# Binder variants against a Chryseobacterium lipocalin-like domain-containing protein

Target sequence: MNYVKTLSVVALFLGISQINAQKKTDTKKTEPKKEAVKQKPADNPTKCTNIKEGTFLRINYPKNLWYMTIKDNVQTEYYNDGKEYVKSSLVFLDDCNYKAVVIDVKGNDRIKVDDVFTNKVIATRDSYIKIQSQIAGDKYDFILVKVK

Starting minibinder: MSYEEEALMVLEYIAENVVGKNSQWWLDDGALLFVRNFSKELPESEKFLKYAIEILEKLKDEMKEDSEIMKEAKKEYKKEIKKVKKALKKAEQ

A model of the two together, with the target as the first chain:
Amino acid sequence: MNYVKTLSVVALFLGISQINAQKKTDTKKTEPKKEAVKQKPADNPTKCTNIKEGTFLRINYPKNLWYMTIKDNVQTEYYNDGKEYVKSSLVFLDDCNYKAVVIDVKGNDRIKVDDVFTNKVIATRDSYIKIQSQIAGDKYDFILVKVK
Amino acid sequence: MSYEEEALMVLEYIAENVVGKNSQWWLDDGALLFVRNFSKELPESEKFLKYAIEILEKLKDEMKEDSEIMKEAKKEYKKEIKKVKKALKKAEQ
């Protein structure tokens, strides 16, 4: 039986949502303070333990599409303003390498309980965490922002 | 919401909040990785591929090659733009 894993890897770190929030479009934003931003190198050594617990956003994503929490080796990805989720039990092979085994799903029909994702923290800089996630040989790189 | 609709929303967010700002390589790398990931999932979406090219071109053009990090980032952008243009040509057939 051939499984179509069309969106499994994408859904791990990507929002799938039915968002119909009507937002008033502000025509004028206060421009944020501009500051010359130096190109800071990645942390050396990589601060892999930053992933072990906290609240994370995906870089360049609005929070209502996706955010994630990790506590007590349980990872919960929230989609659709937090109405949908994928919960995974984490198993750390070492500080930078862990598996996420899906234990509960609400609202996502592409991820199933017992799906296994292999994750590697491949770089950090301050609050930014670059992760390579792999399922069935496909690799996808994501950048998270730790906010707590 | 479909994956195409979500992907277009994220591209619009990048256009509003990243393009034309004082970029850091991590913000640009995030946009690059997003396009790379979704080009795999939406290889036949001319709408997504066209918009992705526009966004990547704008980000590439505002990159300063004033560090090895930024030189490498701009090189990776050029590569990805070529790949997405090739995918667009295929989708237009």

All structures and outcomes here are computed predictions, not laboratory measurements.

Design 1. Binder V10 and F34 both rest against target Y61, and binder Q24 hydrogen-bonds to target R125. Is predicted binding tighter or looser after V to K at position 10, Q to Y at position 24 and F to M at position 34? Result: Much looser, and the start remains the running best. The model finds no reliable placement for the variant. A charged lysine may be a poor neighbour for the ring of Y61, but the three replacements cannot be judged separately.

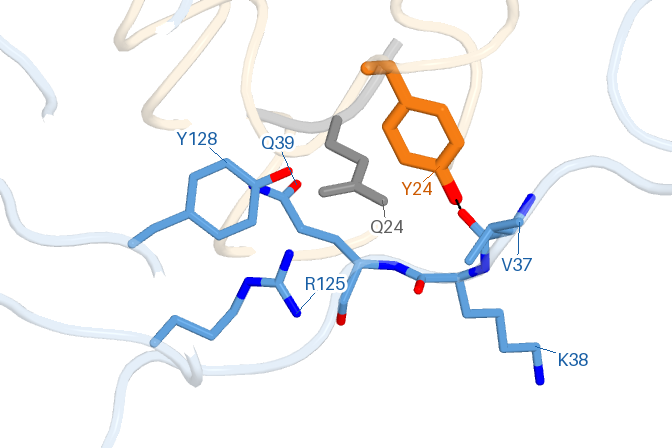
Q to Y at position 24, near target Q39, R125 and Y128, with the old side chain gray, the new one orange and target residues blue. In every panel, a dashed line is a polar contact in that particular model; a bond that most other predictions lack is treated as absent in the text.

Design 2. Binder Y3 touches and hydrogen-bonds to target R110. Binder N22 bonds to the backbone of target E35 and touches V37, while binder E41 contacts target V10 and bonds to Y140. With Y to R at position 3, N to I at position 22 and E to W at position 41, where does the variant land relative to the running best? Result: Far below it in the prediction. No dependable complex emerges. Losing polar contacts may contribute, though no single replacement can be blamed.

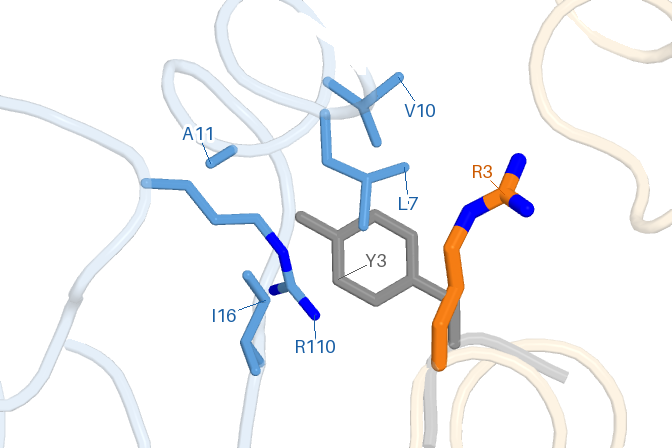
Y to R at position 3, overlaid on the earlier pose, with target L7, V10 and R110.

Design 3. Binder M9, in the first helix, has no consistent contact with the target. If M to S at position 9 were made, would the binder lose grip? Result: Yes, its grip is predicted to loosen. S9 only grazes target L65, so the contacts explain little. Serine favors helices less than methionine does, and the cost may lie within the binder's own fold.

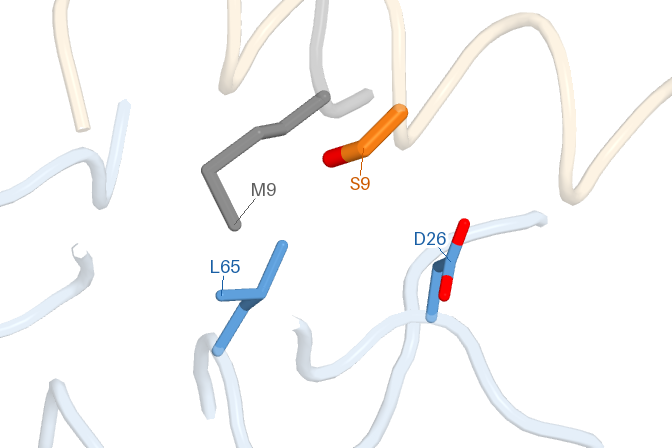
M to S at position 9, with target D26 and L65.

Design 4. Further along that helix, binder I14 leans on target N60. Is I to T at position 14 beneficial, detrimental or neutral? Result: Strongly detrimental in the model, which cannot settle on a bound arrangement. Threonine keeps isoleucine's branching but is smaller and more polar, suggesting that this position needs nonpolar bulk even beside a polar target residue.

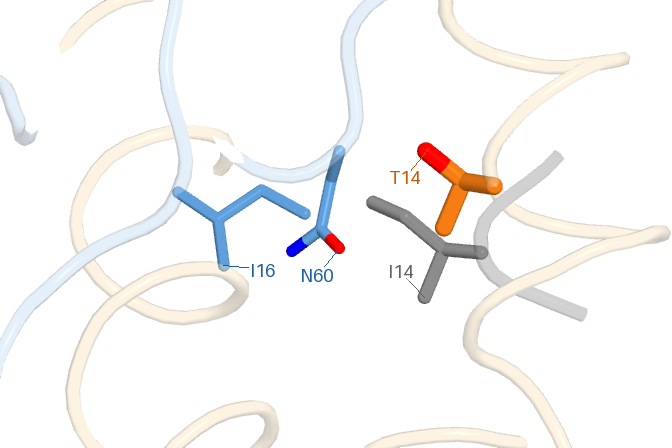
I to T at position 14, with target I16 and N60.

Design 5. Binder Y13 lies across target N60, Y61 and P62. In the second helix, binder L33 meets target D141 and I143, and binder N37 touches target Y140 and hydrogen-bonds to the D141 backbone. Tighter or looser binding after Y to S at position 13, L to N at position 33 and N to I at position 37? Result: Far looser, as predicted here, with no trustworthy docking. The combination probably strips packing from both helices, and isoleucine cannot make a side-chain hydrogen bond.

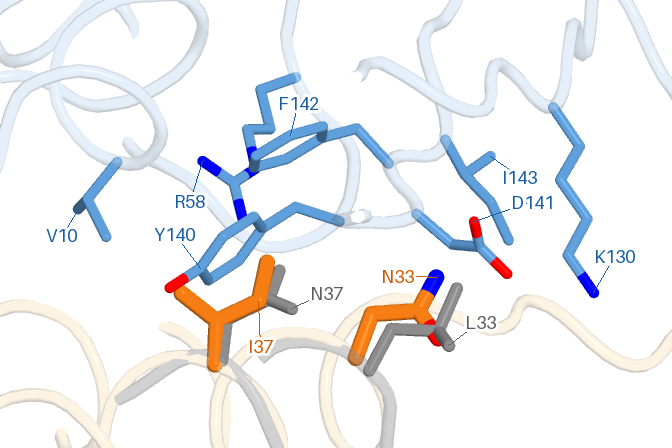
L to N at position 33 and N to I at position 37, overlaid on the earlier pose, with target Y140, D141 and I143.

Design 6. Binder I14 touches target N60, binder N17 has no regular partner, and binder N37 engages target Y140 and D141. Where do I to G at position 14, N to E at position 17 and N to S at position 37 put the design relative to the running best? Result: Far below it, and its computed placement is uncertain. Glycine may unsettle the helix, and serine may be too short to reach the target backbone. Their separate costs are unknown.

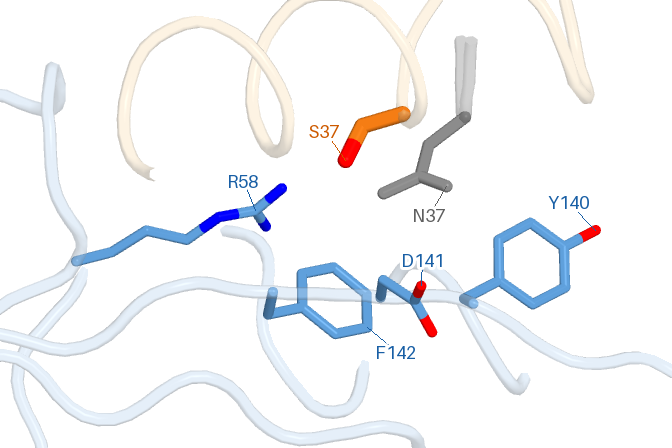
N to S at position 37, overlaid on the earlier pose, with target Y140, D141 and F142.

Design 7. Binder E6 sits against target L14, G15 and I16, hydrogen-bonding to the G15 backbone. Binder D29 just brushes target I143, and binder I69 touches target P41. Would E to I at position 6, D to Q at position 29 and I to E at position 69 cost the binder its grip? Result: Yes, the expected grip loosens greatly. There is no convincing complex to inspect. The loss of a hydrogen bond, or a new charge beside the nonpolar P41, could be responsible.

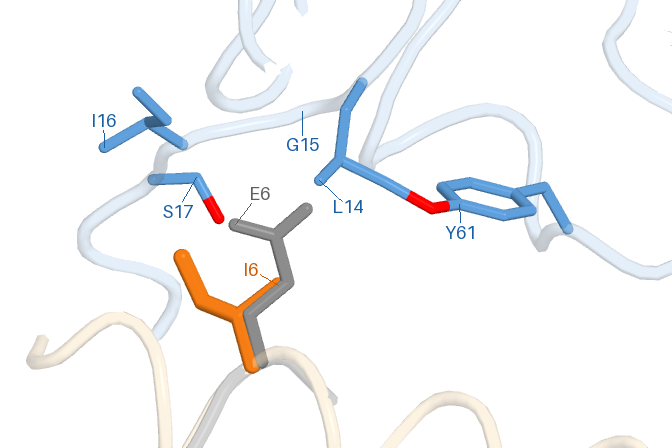
E to I at position 6, overlaid on the earlier pose, with target L14, G15 and I16.

Design 8. At the binder's tip, M1 rests on target S17 and Q18. Which label suits M to D at position 1: beneficial, detrimental or neutral? Result: Detrimental, according to the prediction. D1 holds no lasting contact, the binder shifts, and its N22 loses both the bond to target E35 and the contact with V37. A short, charged aspartate seems unable to supply methionine's packing.

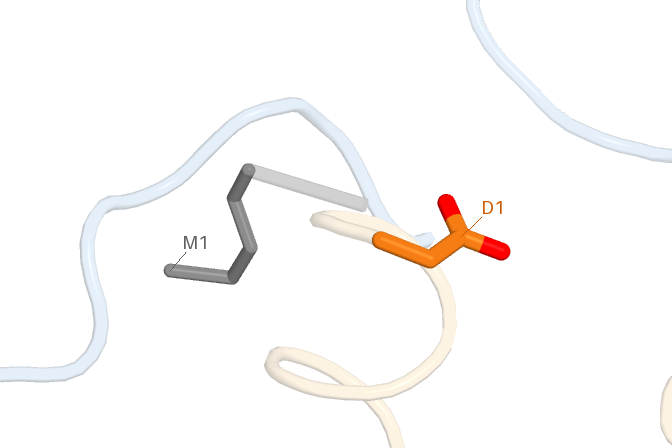
M to D at position 1, with the old binder overlaid on the new pose and no target residue near enough to draw.

Design 9. Binder W25, at the start of the second helix, presses against target Q39 and hydrogen-bonds to it through its own backbone. Is modelled binding tighter or looser after W to F at position 25? Result: Much looser, without a well-defined bound position. The smaller ring may give up packing that matters in this particular sequence. That is a tentative explanation, since phenylalanine can still offer the same backbone bond.

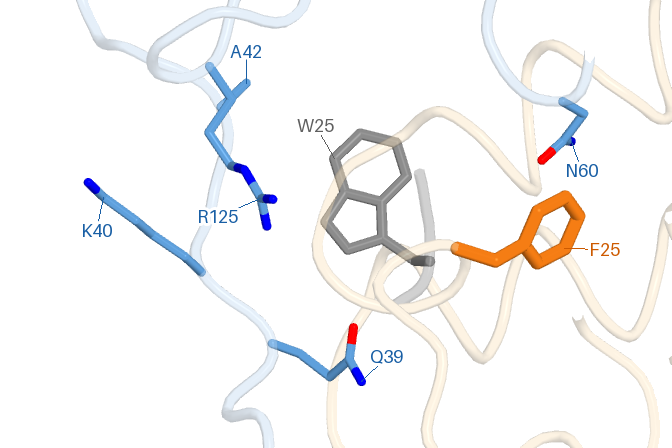
W to F at position 25, overlaid on the earlier pose, with target Q39 and K40.

Design 10. Binder F38, in the second helix, nestles against target V10 and L14. Where does F to D at position 38 land relative to the running best? Result: Far below it in the model, with no secure fit to the target. The likely reason is that a small, charged side chain neither covers this nonpolar patch nor gives up its surrounding water easily.

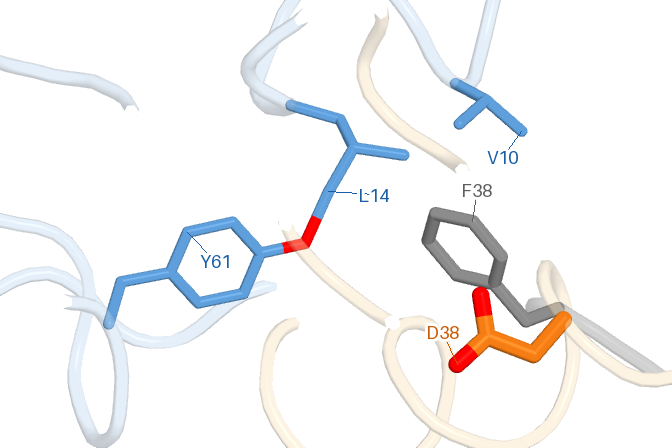
F to D at position 38, overlaid on the earlier pose, with target V10, L14 and Y61.

Design 11. Binder W26 fits against target A123, T124, R125, Y128, K130 and I143. Binder Y13 covers target N60 through P62, and binder E41 meets target V10 and Y140. Would the binder lose grip with Y to I at position 13, W to V at position 26 and E to L at position 41? Result: Yes, its predicted grip loosens sharply, and its placement is unresolved. Branched aliphatic side chains probably cannot replace two broad rings, and leucine cannot repeat the bond from E41 to Y140. Any of these could matter.

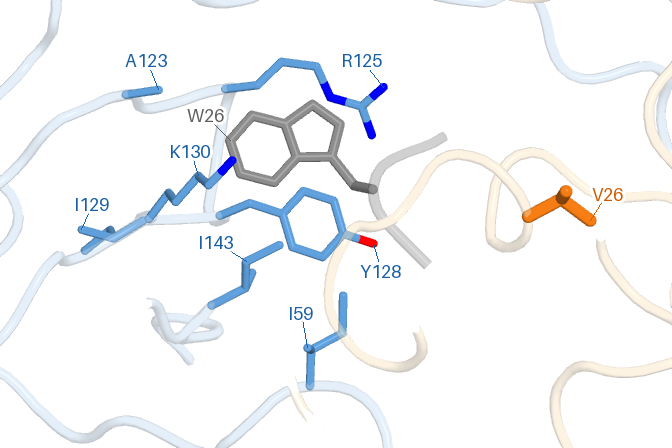
W to V at position 26, overlaid on the earlier pose, with target A123, R125, Y128, K130 and I143.

Design 12. Binder W26 occupies that same site on the target's strands, with binder D29 skimming target I143 and binder E41 beside target V10 and Y140. Taken together, are W to S at position 26, D to N at position 29 and E to K at position 41 beneficial, detrimental or neutral? Result: Severely detrimental in the prediction, so the start is still the running best. No credible bound structure appears. Serine would leave most of the tryptophan's space empty, though the two charge changes may also contribute.

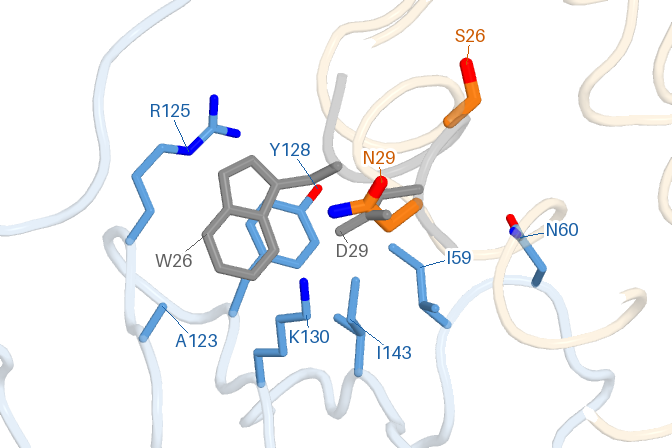
W to S at position 26 and D to N at position 29, overlaid on the earlier pose, with target R125, Y128, K130 and I143.

Design 13. Binder Y3, early in the first helix, lies against target R110 and hydrogen-bonds to it. Tighter or looser binding after Y to R at position 3 alone? Result: Much tighter in the prediction, and this becomes the running best. R3 now contacts target L7 and V10, although it sits near the like charge of R110 and binder N22 loses its bond to target E35. Packing by arginine's long hydrocarbon stem may outweigh those costs. Design 2 contains this same replacement, so its poor showing probably involves the changes at positions 22 or 41.

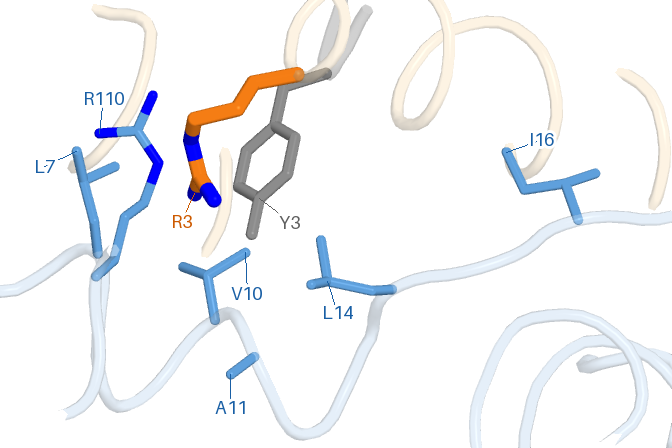
Y to R at position 3, with target L7, V10 and R110.

Design 14. With R3 carried forward, binder W25 keeps its packing and backbone bond with target Q39 and also bonds to the backbone of target K40. Binder K64, in a loop, and A73, in the fourth helix, have no regular target contacts. Where do W to F at position 25, K to E at position 64 and A to L at position 73 land relative to the running best? Result: Above it in the prediction, and all three are carried forward. F25 keeps only the backbone bond to Q39, while E64 and L73 find no stable target partner. The binder shifts, moving its R3 away from target R110 and breaking the bond from its Q24 to target R125. Less charge repulsion, or a steadier binder fold, might help, but the contacts do not settle the cause. Compared with design 9, this suggests that the effect of F25 depends on the surrounding sequence.

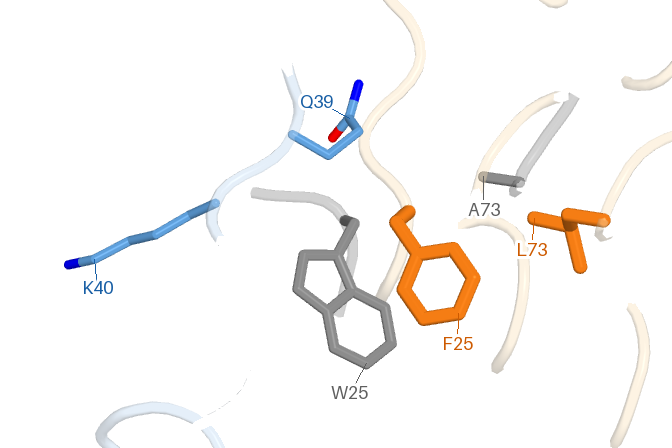
W to F at position 25 and A to L at position 73, with target Q39 and K40.

Design 15. Binder W26 still contacts target A123, T124, R125, Y128, K130 and I143. If W to Y at position 26 were made, would the binder lose grip? Result: Yes, its computed grip loosens greatly, and the replacement is dropped. The model no longer places the binder with confidence. An aromatic ring alone appears insufficient here, and the site probably needs the size and shape of tryptophan's double ring, consistent with the valine and serine designs.

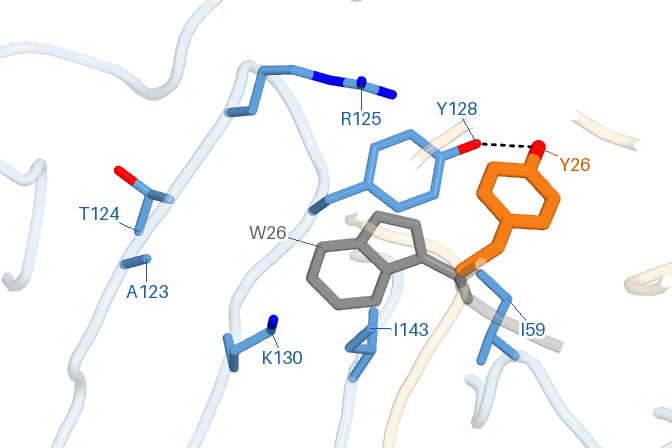
W to Y at position 26, with target A123, T124, R125, Y128, K130 and I143.

The overall best is design 14, which carries R3, F25, E64 and L73. It is predicted to be far better than the start, and its interface is modelled with confidence.

Final sequence: MSREEEALMVLEYIAENVVGKNSQFWLDDGALLFVRNFSKELPESEKFLKYAIEILEKLKDEMEEDSEIMKELKKEYKKEIKKVKKALKKAEQ

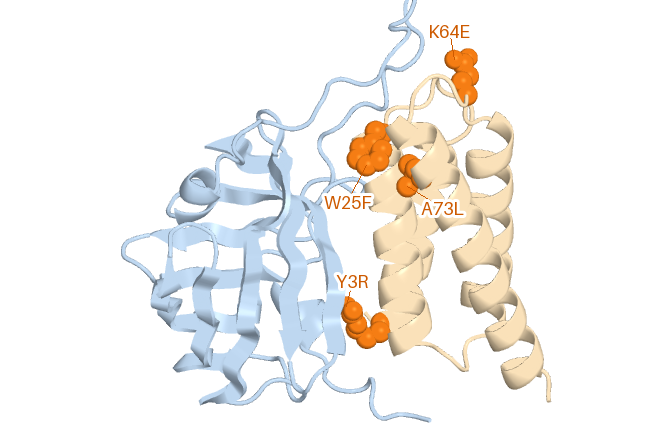
The final complex, with the target pale blue, the binder pale orange and side chains that differ from the start as orange spheres.

What does this target want from a binder? The predictions favor tryptophan at binder position 26, set against the target strands around Y128, K130 and I143. Along the same helix, the best design has D29 in a salt bridge with target K130, nonpolar L33 against target D141 through I143, and N37 and K40 hydrogen-bonding to the target backbone at D141 and K139, respectively. None of these four is tested alone.

At the target's I59 to P62 loop, the favored surface is nonpolar or aromatic, supplied by binder V10, Y13, I14, L27 and F34, with the clearest evidence for I14. Binder position 38 suits a hydrophobic ring, which ends up against target F13, and position 3 does better with arginine than tyrosine, reaching target V10. Target Q39 is held by the backbones of binder S23 and F25 and by packing from binder I69 and M70.

The predictions argue against shrinking W26, putting small polar or charged residues at binder positions 1, 9, 14 or 38, and assuming that phenylalanine at position 25 suits every sequence.